The target is the outer membrane lipoprotein Blc from a Coxiellaceae bacterium.

Target sequence: MIHCWVKRLVYCCLLSLCFSVLASQNTLPLVASNVDLERYMGAWYEVASFPNFFQRGCRCSQAHYQLDGQYVRVLNQCYTGKHNQLKRAKAKAWQAKGALSSQLKIQFFWPFRADYWILYVSPNYQEAIVGSPSRRYLWFLSRTKKISRKRYQHLVSIAERQGYDVKKLHITDQNCQHSQ

Starting binder sequence: NKSELIFVLMELLAMLKIVELAAKGDLSDESIEKILSEFAKSAGKKISPKDYELAVAQFGYLAEFLKEHPEDAEEIKATFEENYEEYKEELEEE

The predicted pose of the binder on its target:
């Protein structure tokens, strides 16, 4: 009973604000079940992603994950600028409280925590889809710098079924001249 | 720890000020420096030099980004508000 009028106030606010921004009945994206985080570790190349401010100007984006106790040590890197300057970002990740192994928190900048949700990992752990619960962020990851068109379309269909706007995807440039 | 959570909440409120100024078109080097100065005063001796240095760097990065990409202000504001509520819940559990 006490919460009846509070719910009315929330609905009034939502109605007045949400004509253009109402996300009616948004369900959270489904995540991969029973991800083996030990197998998930190692190097991943980005093959496609949504544009985002963290990766402004990045080419040849890749991530390296390593278990460190209850944490995942994260090293992301890319090349920027006319002279292919190497840019590195370190983070730690961990399984969210009460969550599946596919639902990690990741922290690049204290005190910010972001969601790292593994939406899909292929049975051989060669390809993965990572996204945010808001669906604002999406990454297609692969153990190789390129994947076939058939594999790419498979990943697109999975992300689209999870409600991601796949028209926003940009193919990641993986043609960089670096010795490593 | 209550003092660390209070520091985080103060930092998030300061970052929200930067986002609001960017949305108005009022984000200038002088306004950024004022926000950093006010944060330093309010958070003074309660903040380790390492945590303070990290916070100042994060303010600078955010301000530079928003000067070039003001269209992202609403998403960034939503992110900060979500983190603020998450930390506020932690403080209330303490």
């Amino acid at each position: 009973m006490i919460h009846c009028w509070v719910k009315r106030l929330v609905y009034c606010c939502l109605l007045s604000l949400c004509f253009s921004v109402l996300a009616s009945q948004n369900t959270l994206p489904l995540v991969a079940s029973n991800v083996d985080l030990e197998r998930y570790m190692g190097a991943w190349y980005e093959v496609a992603s949504f544009p985002n401010f963290f990766q402004r100007g990045c080419r040849c984006s890749q991530a390296h994950y390593q278990l460190d106790g209850q944490y995942v040590r994260v090293l992301n890197q890319c090349y920027t600028g006319k002279h292919n300057q190497l840019k590195r970002a370190k983070a730690k990740a961990w399984q969210a409280k009460g969550a599946l192994s596919s639902q990690l928190k990741i922290q690049f900048f204290w005190p910010f925590r972001a969601d790292y949700w593994i939406l899909y990992v292929s049975p051989n752990y060669q390809e993965a889809i990572v996204g945010s619960p808001s669906r604002r962020y999406l990454w297609f990851l692969s153990r190789t710098k390129k994947i076939s068109r058939k594999r790419y379309q498979h990943l697109v269909s999975i992300a689209e079924r999870q409600g991601y706007d796949v028209k926003k995807l940009h193919i990641t440039d993986q043609n960089c001249q670096h010795s490593q | 720890n209550k003092s660390e959570l209070i520091f985080v909440l103060m930092e998030l409120l300061a970052m929200l000020k930067i986002v609001e100024l960017a949305a108005k078109g009022d984000l200038s080097d002088e306004s950024i420096e004022k926000i950093l100065s006010e944060f330093a005063k309010s958070a003074g001796k309660k903040i380790s030099p390492k945590d303070y240095e990290l916070a100042v760097a994060q303010f600078g990065y955010l301000a530079e980004f928003l000067k070039e990409h003001p269209e992202d202000a609403e998403e960034i504001k939503a992110t900060f508000e979500e983190n603020y509520e998450e930390y506020k819940e932690e403080l209330e559990e303490e």

All structures and outcomes here come from computation, and none has been measured in the lab.

## Variant 1: D51Q

Versus the starting design, our first reference, D51Q is predicted to bind better. Neither aspartate nor glutamine makes steady contact with the target from this spot on binder helix 3. The mutation removes a negative charge, but the contacts don't explain the gain. This variant becomes the reference.

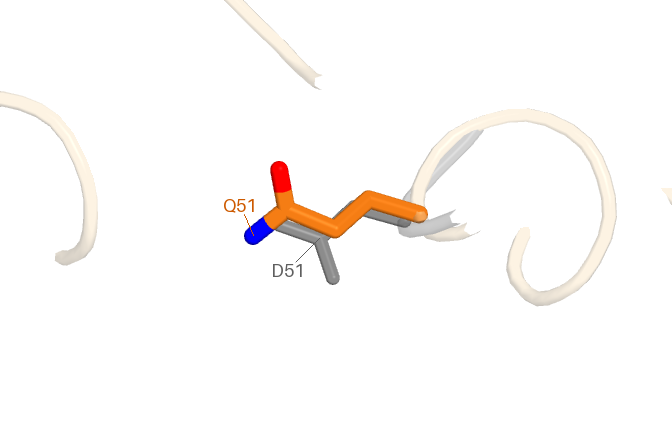
D51Q, with the old side chain in gray and the new one in orange; target residues, blue in close-ups, are too distant to appear here. Throughout, dashed lines are the polar contacts of just the one model drawn; a bond that most other predictions lack is treated as absent in the text.

## Variant 2: E75Y and E86R

Together, E75Y and E86R probably impair binding, and the predicted loss is large. Both sit on binder helix 4. In the reference, E75 rests against target F53 and Y137, hydrogen bonding to the F53 backbone and to Y137, while E86 forms a salt bridge with target K105.

The variant can't be placed reliably on the target, so its contacts are unknown. Losing those polar interactions is a plausible cause, though either mutation could be responsible. Both are dropped.

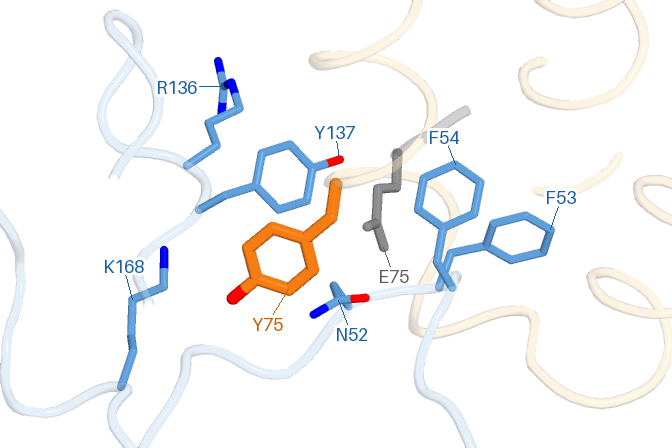
E75Y, shown with target residues including N52, F53, R136 and Y137.

## Variant 3: V8I and E82D

With V8I and E82D, the modelled interaction gains strength over the reference. On helix 1, I8 lies against target W110 and P111, as valine did. On helix 4, the shorter D82 keeps the salt bridge to target R136. Binder N83 loses its contact with target F112.

Isoleucine's extra carbon may fill the hydrophobic patch better, but its effect can't be separated from the aspartate's. Both mutations carry forward.

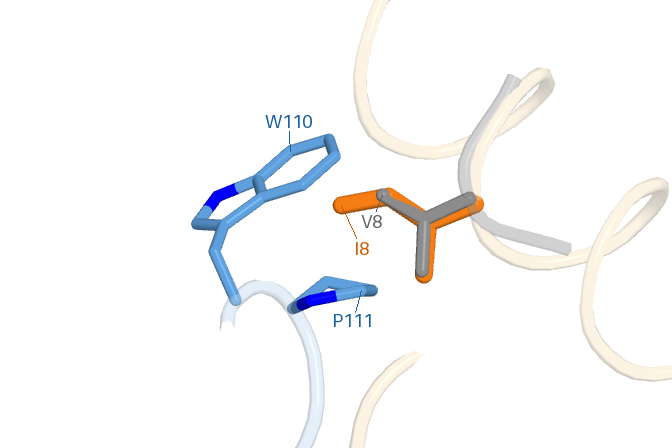
V8I beside target W110 and P111.

## Variant 4: E11F and F80L

Next come E11F and F80L: predicted binding improves. On helix 1, E11 only grazed target W110 and P111, whereas F11 packs against P111 and F112. On helix 4, L80 retains the contact with target F112. Binder Q58 loses its hydrogen bond to the target's W110 backbone.

An aromatic ring likely suits this nonpolar loop better than a carboxylate does, although neither mutation is tested alone. The pair joins the reference.

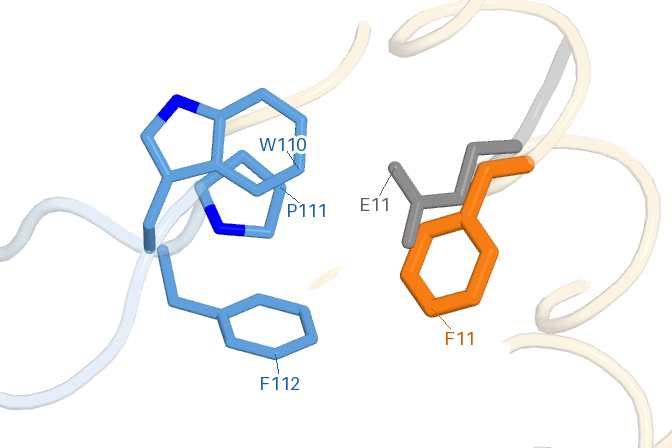
E11F with target W110, P111 and F112.

## Variant 5: E4R, E71F and A78Q

With E4R, E71F and A78Q, predicted affinity appears far lower than the reference's. On helix 1, E4 lay against target W110, but R4 finds no steady partner. On helix 4, position 71 trades a glancing contact with target R56 for one with R136, and position 78 loses its light touch on R136.

The whole binder also shifts. Its F11 and L54 reach target W110, and Q58 reaches target F109, but I8 leaves target P111, and F11 and L12 leave target F112. That disrupted packing may explain the loss. None of the mutations is kept.

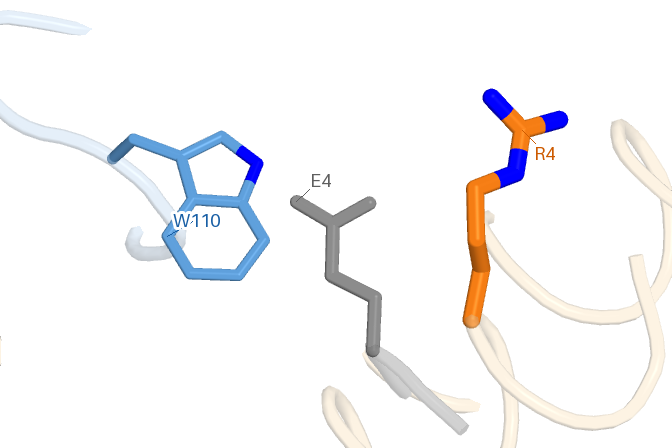
E4R near target W110.

## Variant 6: Y87L

Against the reference, Y87L is predicted to bind far worse. This helix 4 tyrosine packs against target P111 and R113, and hydrogen bonds to the P111 backbone and to R113. Leucine is shorter, has no hydroxyl and hardly reaches R113.

Binder E4 and F11 also lose contact with target W110 and F112, respectively. New contacts from binder A78 and T79 to target R136 and Y137 apparently can't compensate. The site seems to need tyrosine's combination of reach and hydrogen bonding, so Y87 stays.

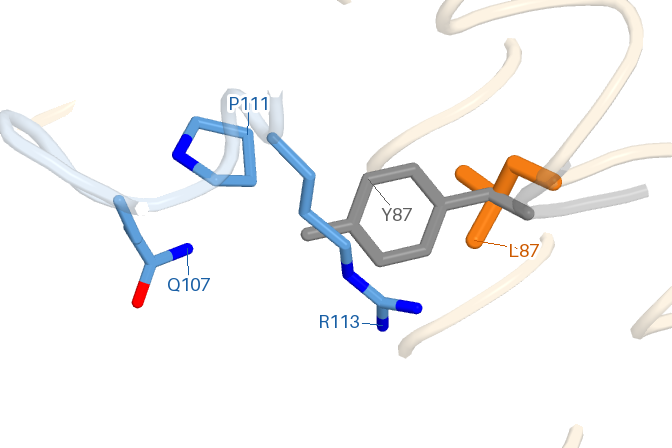
Y87L with target Q107, P111 and R113.

## Variant 7: I8P

I8P is expected to impair binding. Isoleucine touches both W110 and P111 on the target, while proline keeps only W110. Binder E4 loses its W110 contact too, although binder E71, E75 and T79 gain contacts elsewhere.

Proline lacks a backbone NH for helical hydrogen bonding, so it may distort helix 1 as well as covering less of the target. The reference keeps I8.

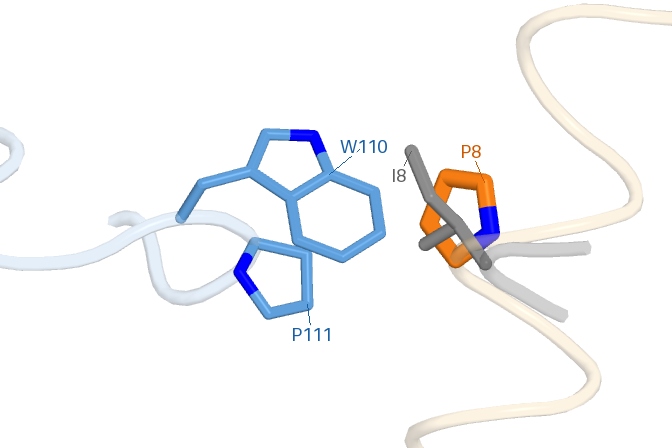
I8P next to target W110 and P111.

## Variant 8: E4M

The modelled interaction of the E4M variant keeps about the strength of the reference. Methionine leans on target W110 just as glutamate does, which suggests that a negative charge isn't essential at this end of helix 1. With no clear gain, E4 stays.

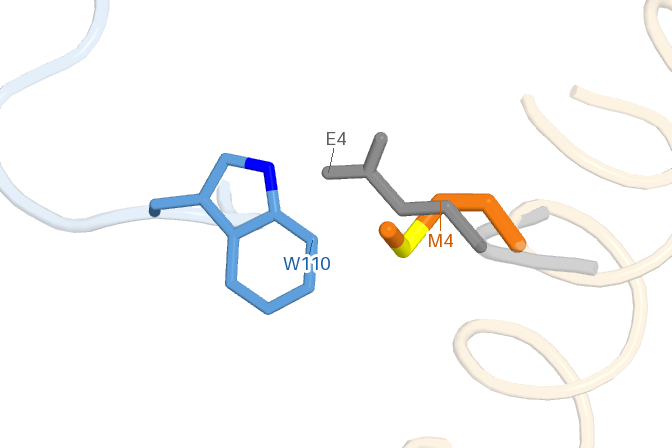
E4M alongside target W110.

## Variant 9: F65H and H69Y

For F65H and H69Y, the prediction is that binding improves. On helix 3, H65 only brushes target F53, where phenylalanine packed against it. In the following loop, Y69 takes over histidine's contact with target R56.

Helix 4 gains contacts: E71 forms a salt bridge with target R56, E75 meets target N52, and A78 meets target R136. The benefit may therefore be indirect, coming from how this helix settles. Both mutations are adopted.

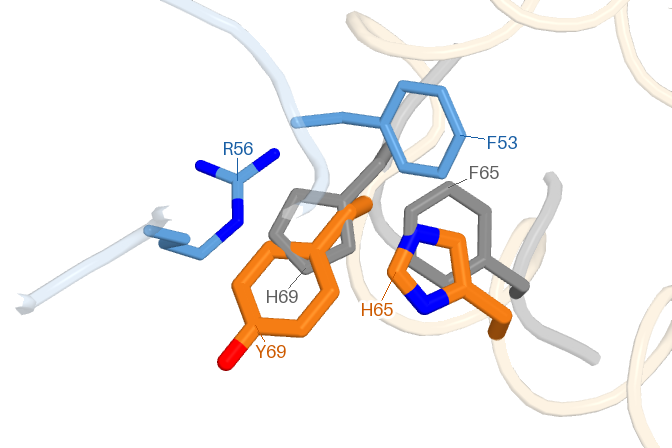
F65H and H69Y with target F53 and R56.

## Variant 10: E71Y, E75K and A78W

The variant carrying E71Y, E75K and A78W seems to have lower computed affinity than the reference. Y71 gives up the salt bridge to target R56 and scarcely touches it. K75 still rests on target F53, but loses glutamate's hydrogen bonds and its packing with target N52 and Y137. W78 contacts target R136, as alanine already did.

The lost carboxylate interactions on helix 4 are the likeliest cause. All three mutations are discarded.

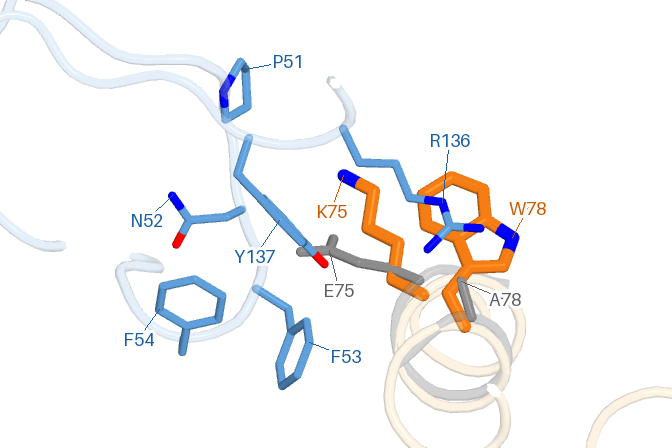
E75K and A78W amid target residues including N52, F53, R136 and Y137.

## Variant 11: A23K, Q58H and T79F

Compared with the reference, the combination of A23K, Q58H and T79F is predicted to bind better. On helix 3, Q58 only skimmed target F112, while H58 packs against it and hydrogen bonds to the target's W110 backbone. On helix 4, T79 lightly touched target Y137, while F79 contacts both F53 and F112 of the target. Binder Q51 now reaches W110 as well.

Position 23 on helix 1 has no steady target contact before or after. Added aromatic packing plausibly drives the gain, though no single mutation can take the credit. All three enter the reference.

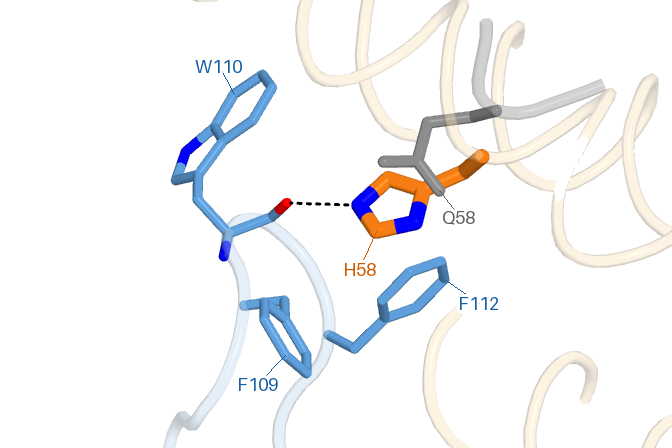
Q58H with target F109, W110 and F112.

## Variant 12: A22S

A22S probably makes no real difference to predicted binding. Neither alanine nor serine engages the target steadily from this helix 1 position. Binder H58 loses its hydrogen bond to the target's W110 backbone at no evident cost, hinting that the bond contributes little. The reference is unchanged.

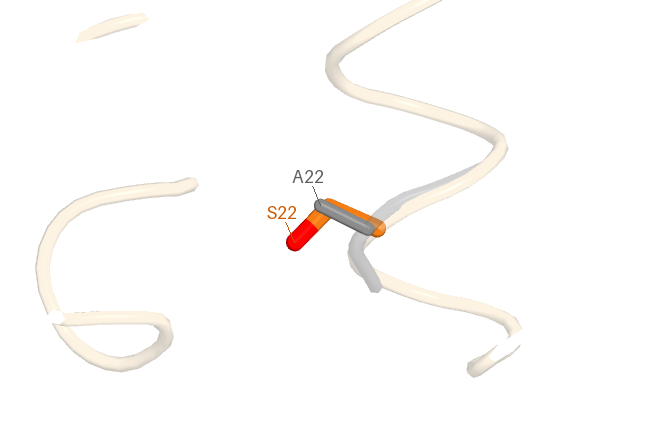
A22S, with no target residue near enough to draw.

## Variant 13: M15I, E75I and E90M

With M15I, E75I and E90M, the modelled interaction loses a great deal of strength against the reference. On helix 1, I15 only grazes target F112, where methionine packed. I75 keeps contact with target Y137 but loses N52, F53 and the hydrogen bonds. On helix 4, M90 lies against target R113 in place of a salt bridge.

Binder F79 gains contact with R113, and binder E86 no longer sits near the like charge of target D115. These changes seem too little to offset the lost packing and polar bonds, and the mutations are dropped.

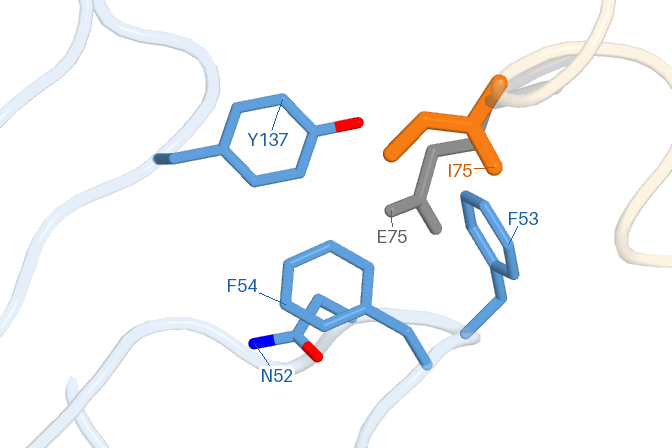
E75I with target N52, F53, F54 and Y137.

## Variant 14: H58N and Y69H

In the case of H58N and Y69H, predicted binding holds. N58 loses the hydrogen bond to the target's W110 backbone and most of the contact with F112. H69 sits against target R56, as tyrosine did, and binder L54 replaces Q51 against W110.

Neither H58 nor Y69 looks indispensable, though the two mutations could offset each other. The reference stays as it is.

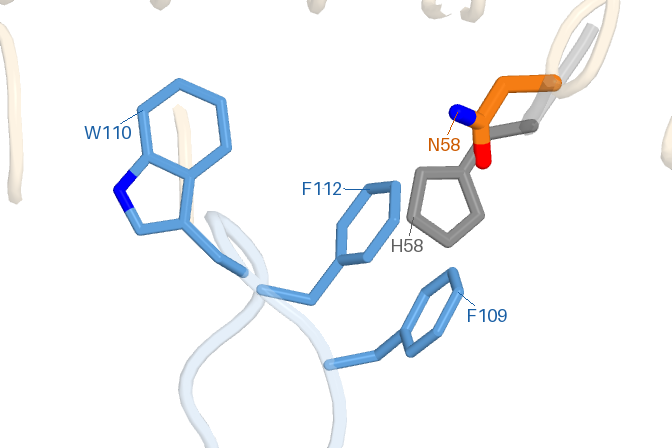
H58N near target F109, W110 and F112.

## Variant 15: M15Y and E71A

With M15Y and E71A, predicted affinity looks lower than the reference's. Y15 still packs against target F112, but A71 can't form the salt bridge to target R56. Binder Q51 leaves target W110, and binder E86 loses its salt bridge to target R113, while F79 gains contact with that arginine.

The missing charge pairs may be responsible, though tyrosine's bulk could also matter. Neither mutation is kept.

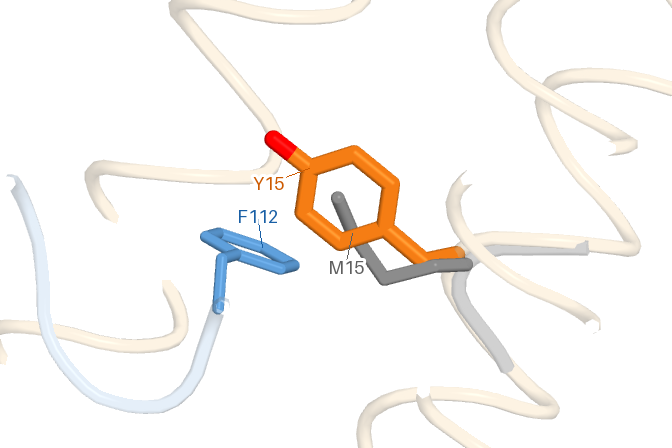
M15Y beside target F112.

## The final design

The best design overall is variant 11, which has a confidently modelled interface and is predicted to bind far better than the start. It carries V8I, E11F, A23K, D51Q, Q58H, F65H, H69Y, T79F, F80L and E82D.

Final binder sequence: NKSELIFILMFLLAMLKIVELAKKGDLSDESIEKILSEFAKSAGKKISPKQYELAVAHFGYLAEHLKEYPEDAEEIKAFLEDNYEEYKEELEEE

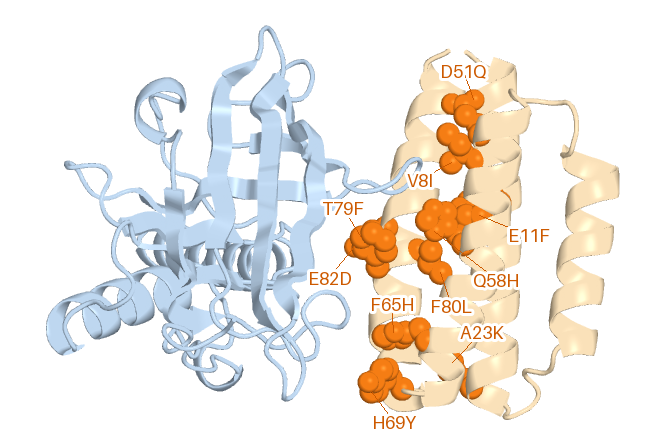
The final complex, with the target in pale blue, the binder in pale orange and side chains that differ from the start as orange spheres.

## What this target wants from a binder

The predictions favor hydrophobic cover for the target's W110, P111 and F112 loop. Binder F7, I8, F11, L12, M15 and L80 supply it, and F79 spans target F112 and F53. Tyrosine is favored at binder position 87, where it both packs and hydrogen bonds. Replacing it with leucine is enough to cause a large predicted loss.

Around that core, the predictions favor acidic side chains. Binder E71 and D72 pair with target R56, D82 with target R136, E86 with target K105 and R113, and E90 with R113. Binder E75 hydrogen bonds to the target's F53 backbone and Y137. Every variant that replaces E71 or E75 fares worse, although each includes other mutations.

Binder positions 4, 22, 58 and 69 appear to allow some variety. The changes to avoid are proline at position 8, loss of the tyrosine at 87, and trading the paired carboxylates on helix 4 for nonpolar, aromatic or positive side chains.